# Design review: a minibinder for archaeal ribosomal protein L6

The target is the archaeal 50S ribosomal protein L6.

Target sequence: MKIEINEKIEFPEGFEFGINNSEIYVKGNSKETKKTFNLRGINVEKSGNSLTLSVKNGTKRHRKIIKTIAAHLKNIIQGLKEEFVYKLEIAYVHFPVTLEINKEKREFYIKNFLGEKRPRIAKIIPGAEVIIERNIITIKSHDKEIAGQMAANLEKATKIKNRDRRKFQDGIFITEKPGRKI

Starting binder sequence: MSRRNRRLRELGYRILRRLMRRGLRENWHMLERGEISPEEYDRRHQGIIRFISALFDVVDEIFTQ

Co-folded model of the target and the binder:
Amino acid sequence: MKIEINEKIEFPEGFEFGINNSEIYVKGNSKETKKTFNLRGINVEKSGNSLTLSVKNGTKRHRKIIKTIAAHLKNIIQGLKEEFVYKLEIAYVHFPVTLEINKEKREFYIKNFLGEKRPRIAKIIPGAEVIIERNIITIKSHDKEIAGQMAANLEKATKIKNRDRRKFQDGIFITEKPGRKI
Amino acid sequence: MSRRNRRLRELGYRILRRLMRRGLRENWHMLERGEISPEEYDRRHQGIIRFISALFDVVDEIFTQ
């Protein structure tokens, strides 16, 4: 059975927001984020300080899509208020690892990993700030997807591809994600 | 080595990595809160990793023929 679906997203006072075709923009605290969404069959209305996503004869798929869009918008709003933060840690047993950032090349260098002569390299994504402190790598961005992808790039850079090597504890590992600690 | 033993070994590795991540995070938070010195943090960081590495070897021996 199809049902009417409505989802309202409230924007903080002083934020500017709008929609152009399939792109929604949000401006706040002198910063702007734009994102394209799949809005097929979804009505988007701007009213006061809010956007309402609605479907009159919505399916369960429509509900999932609308909830996903709403979650992305809430993340954008939160990121414009304060940055999303990931923390990662370097672990090694026998070969001390040196971490370096080359700002001009936007590259993160992981030297002496498992004794390797060539450094492992992760590209630094535009929009992500990367900070090294002792064995901690902190990633900050106003865009949660950028922060998450940057964190994934670092984990992937020290991934050991040989299946017999899955037991290795050496590497860069995510230890904190935005809004959650484990 | 049997298929079951290989699966159990891999599960053990995943559990040990999860424990390592948790221990490393807690150690860093202790430093952030001023509960330990930077030198104590460094010592504990390496100690956690070495302890986990030793447990990896135990898992490997138990489930390898």
């Amino acid at each position: 059975m199809k049902i009417e679906i409505n989802e309202k997203i409230e924007f903080p006072e002083g934020f500017e927001f709008g929609i152009n075709n399939s792109e929604i923009y949000v401006k706040g605290n002198s910063k702007e984020t734009k994102k394209t969404f799949n809005l097929r069959g979804i009505n988007v209305e701007k009213s006061g300080n809010s956007l309402t996503l609605s479907v009159k004869n919505g399916t369960k798929r429509h509900r999932k899509i609308i909830k996903t869009i709403a979650a992305h918008l809430k993340n954008i709003i939160q990121g414009l208020k304060e940055e999303f933060v990931y923390k990662l840690e370097i672990a090694y047993v026998h070969f001390p690892v040196t971490l370096e950032i080359n700002k001009e090349k936007r590259e993160f260098y992981i030297k002496n990993f498992l004794g390797e002569k060539r450094p492992r390299i992760a590209k630094i994504i535009p929009g992500a700030e990367v900070i090294i402190e002792r064995n901690i790598i902190t990633i900050k961005s106003h865009d949660k997807e950028i922060a998450g992808q940057m964190a994934a790039n670092l984990e992937k850079a020290t991934k050991i591809k040989n299946r017999d090597r899955r037991k290795f504890q050496d590497g860069i590992f995510i230890t904190e994600k935005p809004g959650r600690k484990i | 080595m049997s298929r079951r033993n290989r699966r159990l070994r891999e599960l053990g590795y995943r559990i040990l990595r999860r424990l390592m991540r948790r221990g490393l995070r807690e150690n860093w938070h202790m430093l952030e809160r001023g509960e330990i010195s930077p030198e104590e943090y460094d010592r504990r960081h390496q100690g956690i990793i070495r302890f986990i590495s030793a447990l990896f070897d135990v898992v490997d021996e138990i489930f390898t023929q």

All structures are computed models, and every effect on binding is predicted from them rather than measured.

## Design 1: Y41F

Tyr41, on the binder's second helix, rests against the target's Arg134. Changing it to phenylalanine is predicted to weaken binding. The variant has no reliable bound model, but since only the hydroxyl is removed, a polar group probably helps here.

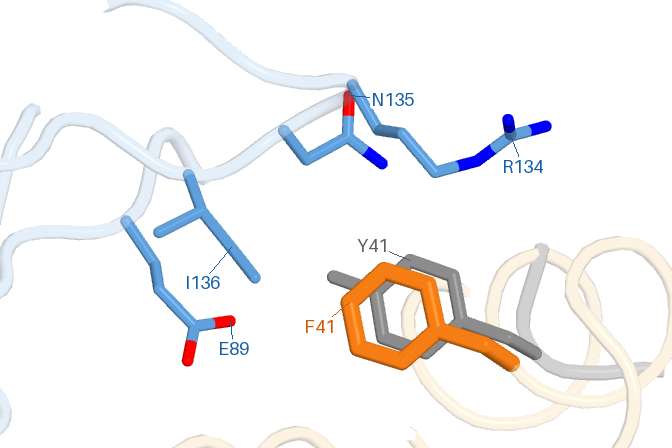
Y41F, with the old side chain in gray, the new one in orange, and target residues Glu89, Arg134, Asn135 and Ile136 in blue. Throughout, dashed lines are the polar contacts of just the one model drawn; the description keeps to bonds found in a majority of the models.

## Design 2: Q46I

Gln46, also on the second helix, only grazes target Tyr92 and Val93. Predicted binding weakens with isoleucine in its place. The binder's placement becomes uncertain, and such light original contacts do not explain the loss.

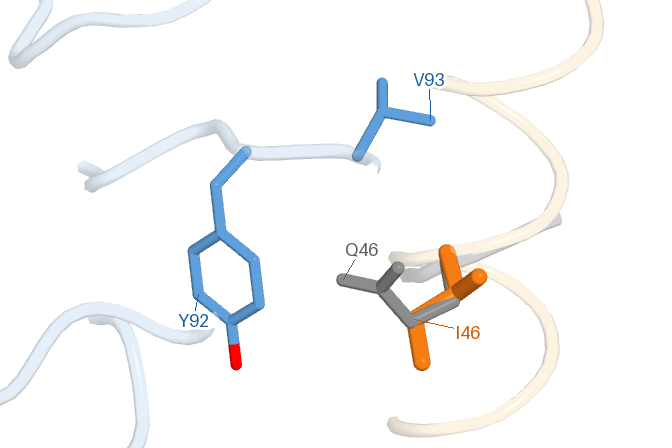
Q46I beside target Tyr92 and Val93.

## Design 3: E10L

Glu10, on the binder's first helix, makes no lasting contact with the target. Leucine here is predicted to weaken binding. No dependable complex emerges, and the contacts offer no reason why.

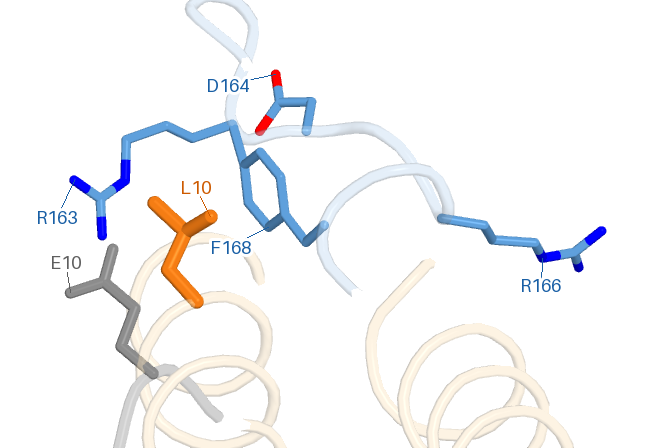
E10L with target Arg163, Asp164, Arg166 and Phe168.

## Design 4: Y41T+D42S

Two binder neighbors change together: Tyr41, which lies against target Arg134, and Asp42, which brushes it. The pair is predicted to weaken binding sharply. No convincing bound arrangement remains. Removing both an aromatic ring and a negative charge beside an arginine is a plausible cause, though their shares cannot be separated.

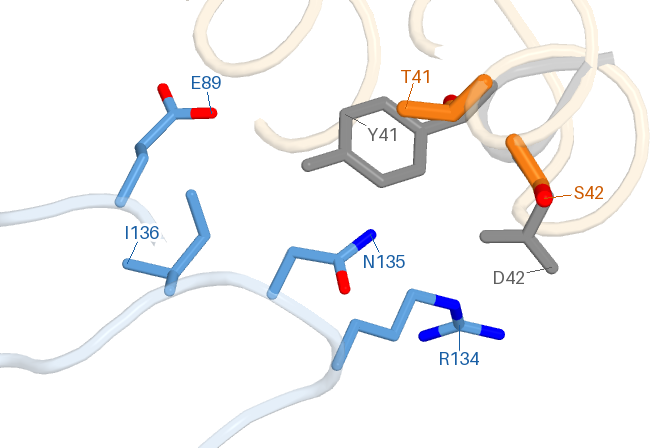
Y41T+D42S laid onto the earlier design's pose, with target Glu89, Arg134, Asn135 and Ile136.

## Design 5: R25L

Arg25, on the first helix, touches target Thr175, Glu176, Lys181 and Ile182, and hydrogen-bonds to the Ile182 backbone. With leucine, predicted binding is much weaker. The complex cannot be modelled with confidence. The starting binder may depend on the reach and hydrogen bonding of arginine here, neither of which leucine supplies.

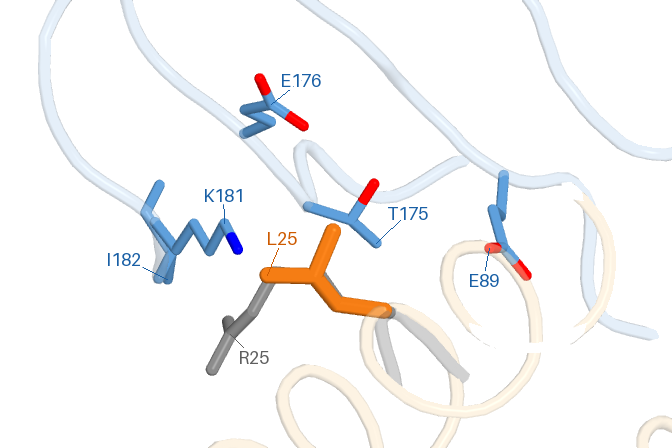
R25L among target Thr175, Glu176, Lys181 and Ile182.

## Design 6: M20E

The binder's Met20 sits on the first helix against target Ala91, Gln169 and Phe173. Glutamate is predicted to weaken binding. Its own contacts are uncertain, but burying a charge against a largely nonpolar patch is likely to be costly.

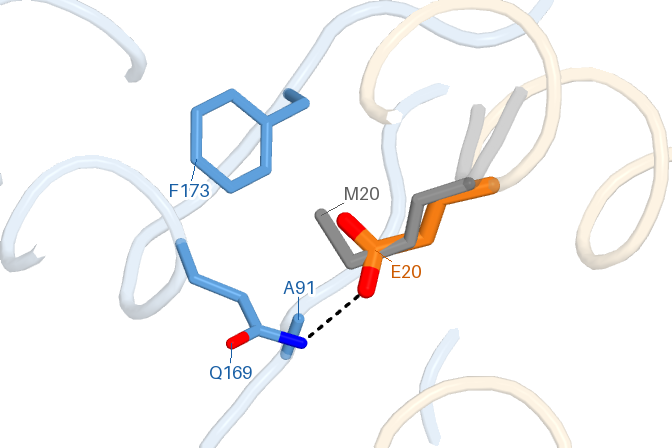
M20E facing target Ala91, Gln169 and Phe173.

## Design 7: R21Y

Binder Arg21 forms a salt bridge with target Glu155 and leans on Phe173. The mutation to tyrosine weakens predicted binding. Although there is no trustworthy pose to inspect, a neutral ring cannot keep the salt bridge, which probably accounts for the loss.

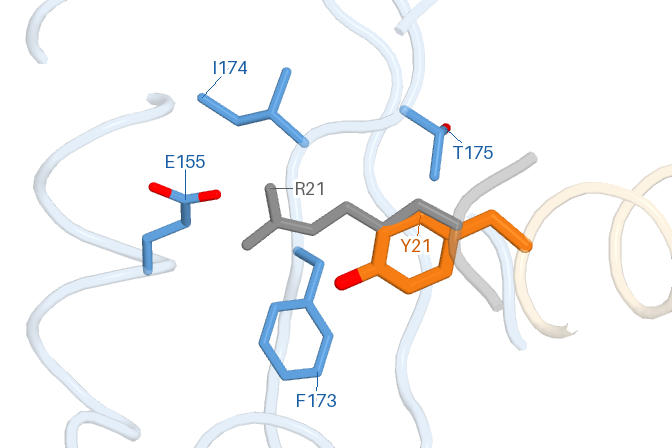
R21Y near target Glu155, Phe173, Ile174 and Thr175.

## Design 8: R17Y

Arg17, on the first helix, scarcely reaches target Phe168. Tyrosine is predicted to strengthen binding greatly, and this variant replaces the starting binder as the best design so far.

Tyr17 nestles against target Phe168 and Phe173 and hydrogen-bonds to the Phe168 backbone. An aromatic ring likely suits these two phenylalanines better than a flexible, charged chain. Elsewhere, binder Arg21 gains a hydrogen bond to the target's Ile174 backbone and binder Tyr41 gains one to target Glu89, although binder Arg9 now approaches the like charge of target Arg165.

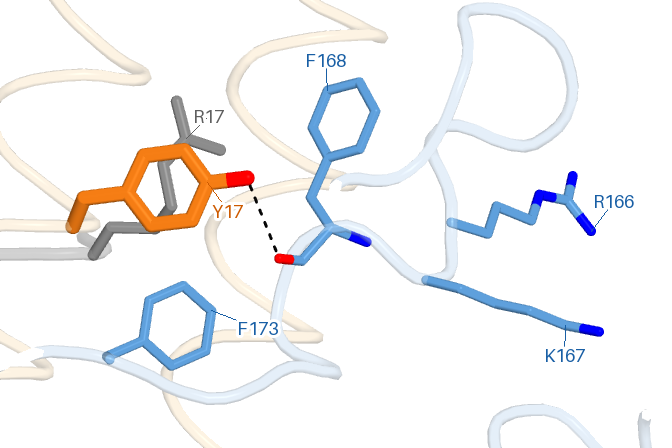
R17Y with target Arg166, Lys167, Phe168 and Phe173.

## Design 9: R21V+S53Y

In the best design so far, Arg21 engages target Glu155, Phe173 and Ile174, while Ser53 on the second helix touches and hydrogen-bonds to target Gln169. Together, valine and tyrosine at these positions are predicted to weaken binding.

Val21 touches only target Thr175. Tyr53 contacts target Val93 and Gln169 and forms hydrogen bonds with Gln169 and Asp170, but binder Tyr13, Tyr17 and Met20 each lose a contact with target Phe168 or Gln169. The missing salt bridge, crowding by the new ring, or both could be responsible.

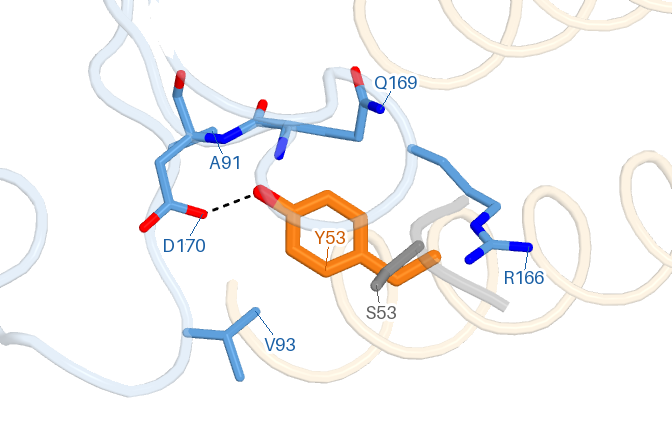
S53Y with target Val93, Gln169 and Asp170.

## Design 10: R21E

This mutation reverses the charge of binder Arg21, the salt-bridge partner of target Glu155. Predicted binding weakens severely. The binder can no longer be placed reliably, probably because attraction to Glu155 becomes repulsion. All three replacements of Arg21 are consistent with a need for its positive charge.

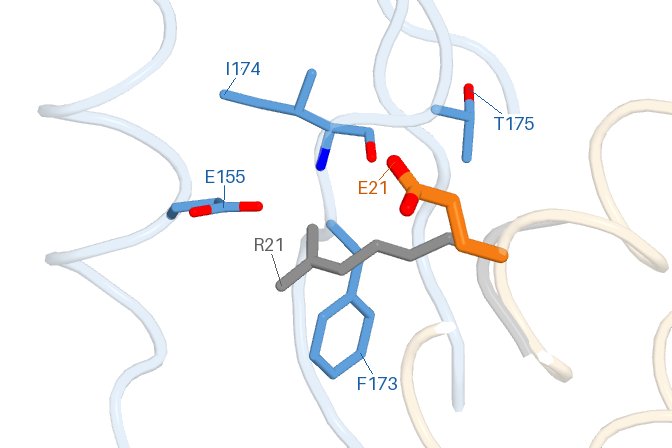
R21E laid onto the earlier design's pose, with target Glu155, Phe173, Ile174 and Thr175.

## Design 11: S53A

Alanine removes the hydroxyl of binder Ser53, a residue that hydrogen-bonds to target Gln169. The change is predicted to strengthen binding and is carried forward with R17Y.

Ala53 now meets target Phe168, and binder Met20 gains contacts with target Ala91 and Phe168. The hydrogen bond from binder Tyr17 shifts to the target's Gln169 backbone. Binder Tyr13 loses touch with Phe168, and binder Arg9 is no longer close to target Arg165. A small nonpolar side chain seems to let this target loop settle more comfortably.

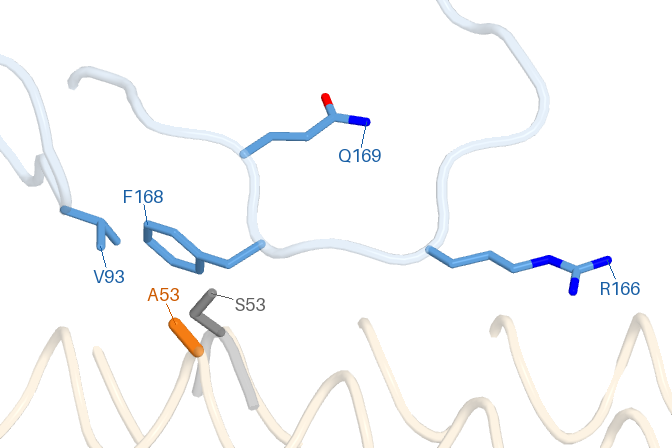
S53A with target Val93, Arg166, Phe168 and Gln169.

## Design 12: F56I

Phe56, on the second helix, lies against target Lys167 and Phe168. Binding is predicted to weaken with isoleucine. Ile56 still reaches target Phe168 and trades Lys167 for Gln169, while binder Arg50 gains a hydrogen bond to the target's Val93 backbone. These apparently do not make up for the broad face of the ring.

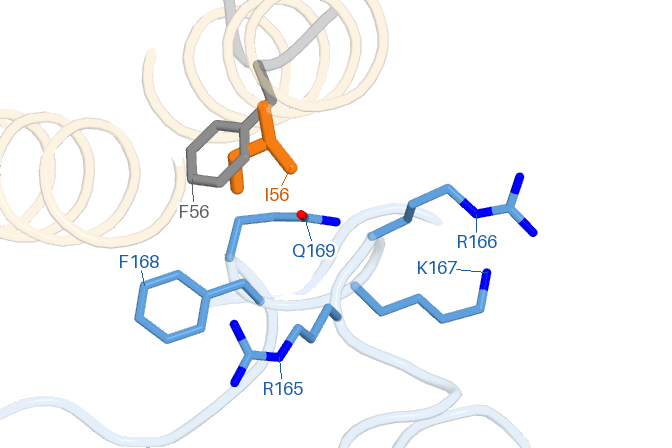
F56I beside target Lys167, Phe168 and Gln169.

## Design 13: D42E+F56H

Binder Asp42 now has a salt bridge to target Arg134, and binder Phe56 covers target Lys167 and Phe168. Substituting glutamate and histidine is predicted to weaken binding substantially. No reliable complex results. The longer acid may fit Arg134 poorly, or histidine may be too polar for Phe168, but neither mutation is tested alone.

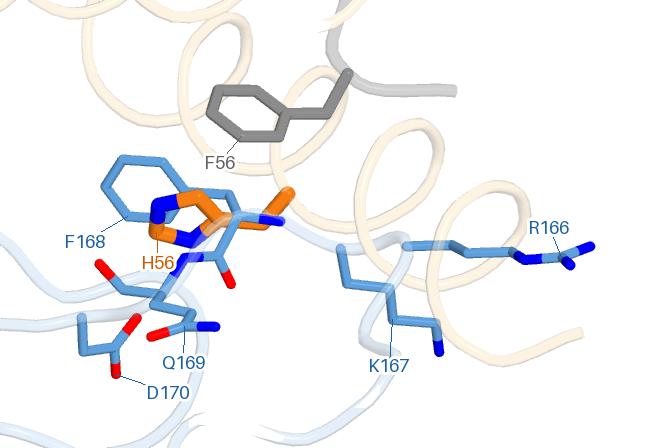
F56H laid onto the earlier design's pose, with target Lys167, Phe168 and Gln169.

## Design 14: W28R+D60Y

Trp28, on the first helix, contacts target Glu133 and Ile136, and Asp60, on the second, contacts target Arg166. This combination is predicted to strengthen binding, so both mutations join R17Y and S53A in the best design so far.

Arg28 runs along target Lys87, Glu89 and Ile136, forms salt bridges with Glu89 and Glu176, and hydrogen-bonds to Thr175. Binder Glu32 also pairs with target Lys87, while binder Leu24 and Pro38 reach target Thr175 and Arg134, respectively. Tyr60 simply keeps the Arg166 contact. The charged network is the likelier source of the gain, though this design alone cannot establish that.

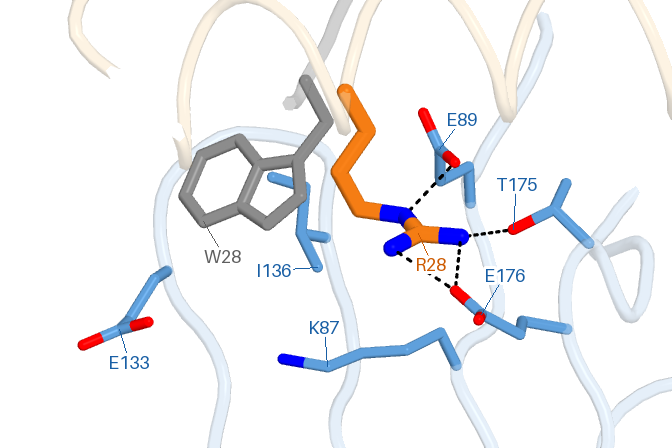
W28R among target Lys87, Glu89, Glu133, Ile136, Thr175 and Glu176.

## Design 15: R25E

Binder Arg25 at this stage touches only target Thr175 and Glu176. Reversing its charge leaves predicted binding about the same, and the mutation is not kept. Glu25 retains the Thr175 contact but sits near the negative Glu176. A new hydrogen bond from binder Arg28 to the Thr175 backbone, and a contact between binder Gln46 and target Tyr92, may offset that repulsion.

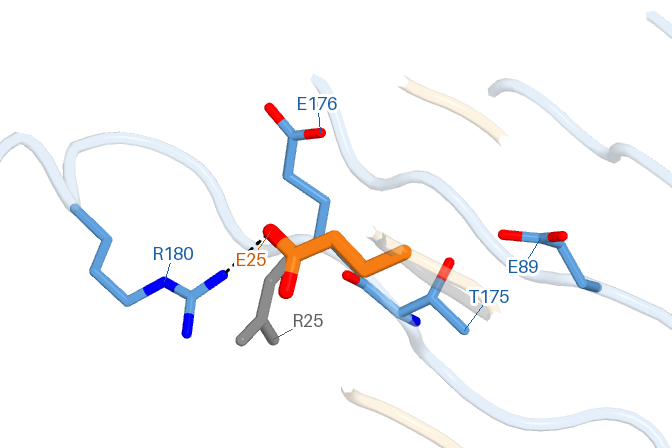
R25E near target Glu89, Thr175, Glu176 and Arg180.

## Design 16: R25M

Methionine replaces the same Arg25 beside target Thr175 and Glu176. Predicted binding is essentially unchanged, and arginine stays. Met25 touches Thr175 alone. The contrast with R25L suggests that position 25 matters less once binder Arg28 holds this region, although leucine is not retested in that setting.

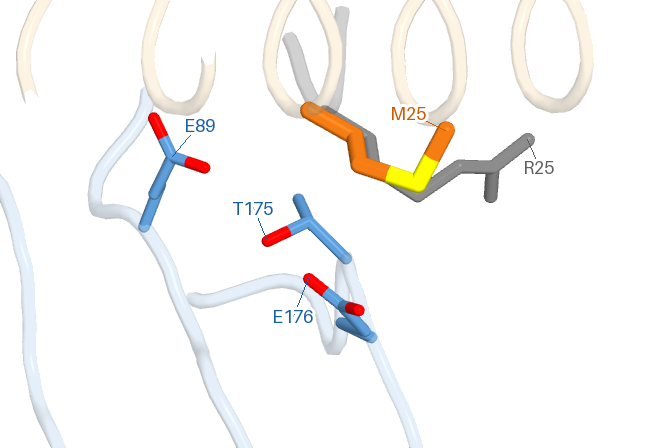
R25M near target Glu89, Thr175 and Glu176.

## Design 17: R28W

Binder Arg28, which bridges target Glu89 and Glu176, reverts to tryptophan while Tyr60 remains. The reversion is predicted to weaken binding. Trp28 returns to target Glu133 and Ile136 without either salt bridge. Binder Arg21 also loses its bridge to target Glu155, and binder Leu24 and Pro38 give up their added contacts. This isolates a benefit from Arg28, probably its pairing with the two glutamates.

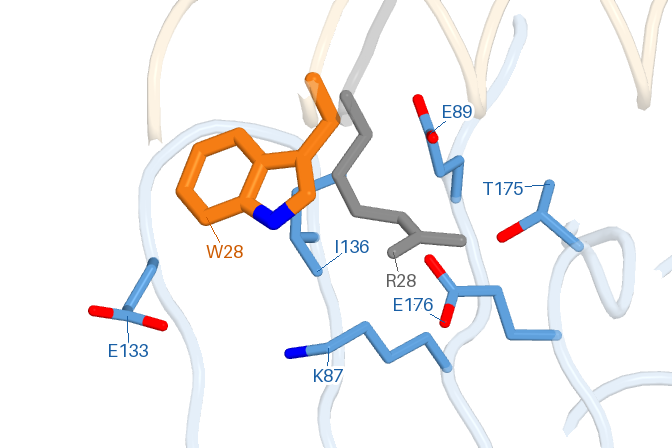
R28W among target Glu89, Glu133, Ile136 and Glu176.

## Design 18: Y41Q+Y60E

Binder Tyr41 hydrogen-bonds to target Glu89 and touches Ile136, while binder Tyr60 rests on target Arg166. Glutamine and glutamate together make little difference to predicted binding and are not carried forward.

Gln41 hydrogen-bonds to target Asn135, as does binder Asp42, which loses its packing against Arg134. Glu60 keeps the Arg166 contact. One polar interaction may substitute for another at position 41, though the two mutations could also be cancelling out.

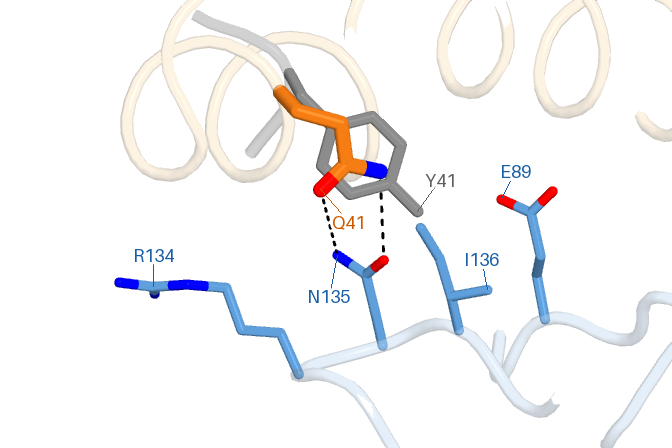
Y41Q with target Glu89, Arg134, Asn135 and Ile136.

## The best design overall

Design 14, carrying R17Y+W28R+S53A+D60Y, ranks highest. Its interface is modelled with confidence, and it is predicted to bind far more strongly than the starting binder.

Final binder sequence: MSRRNRRLRELGYRILYRLMRRGLRENRHMLERGEISPEEYDRRHQGIIRFIAALFDVVYEIFTQ

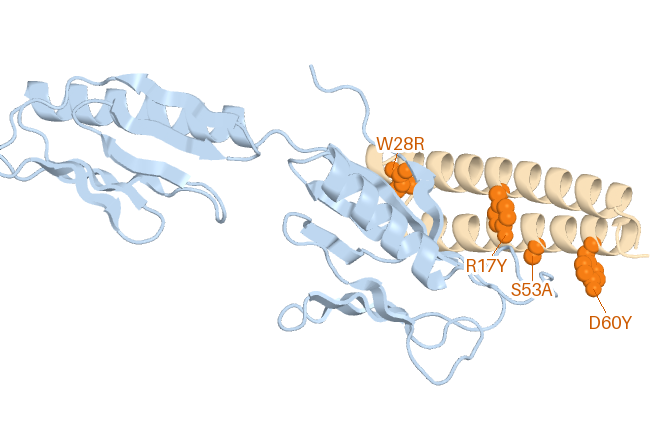
The final complex, with the target in pale blue, the binder in pale orange, and side chains that differ from the start as orange spheres.

## What this target wants from a binder

Around the target's Phe168 and Phe173, the predictions favor aromatic and nonpolar binder residues: tyrosine at 17, which gives the largest single gain, methionine at 20 and phenylalanine at 56, with a small alanine at 53. They disfavor an acid at 20 and isoleucine at 56.

The target's acidic sites favor two binder arginines, Arg21 for Glu155 and Arg28 for Glu89 and Glu176. Every design that replaces either is predicted to bind more weakly, and charge reversal at 21 is especially damaging.

Near target Arg134 and Asn135, the predictions support keeping binder Asp42 and a side chain at 41 with both reach and a polar tip, meaning tyrosine or possibly glutamine. Binder position 25 tolerates change in the final design, and position 60 appears permissive, with no separate benefit shown for tyrosine. Sparse contact does not guarantee such freedom, however: the hydrophobic replacements tried at binder Glu10 and Gln46 both weaken predicted binding.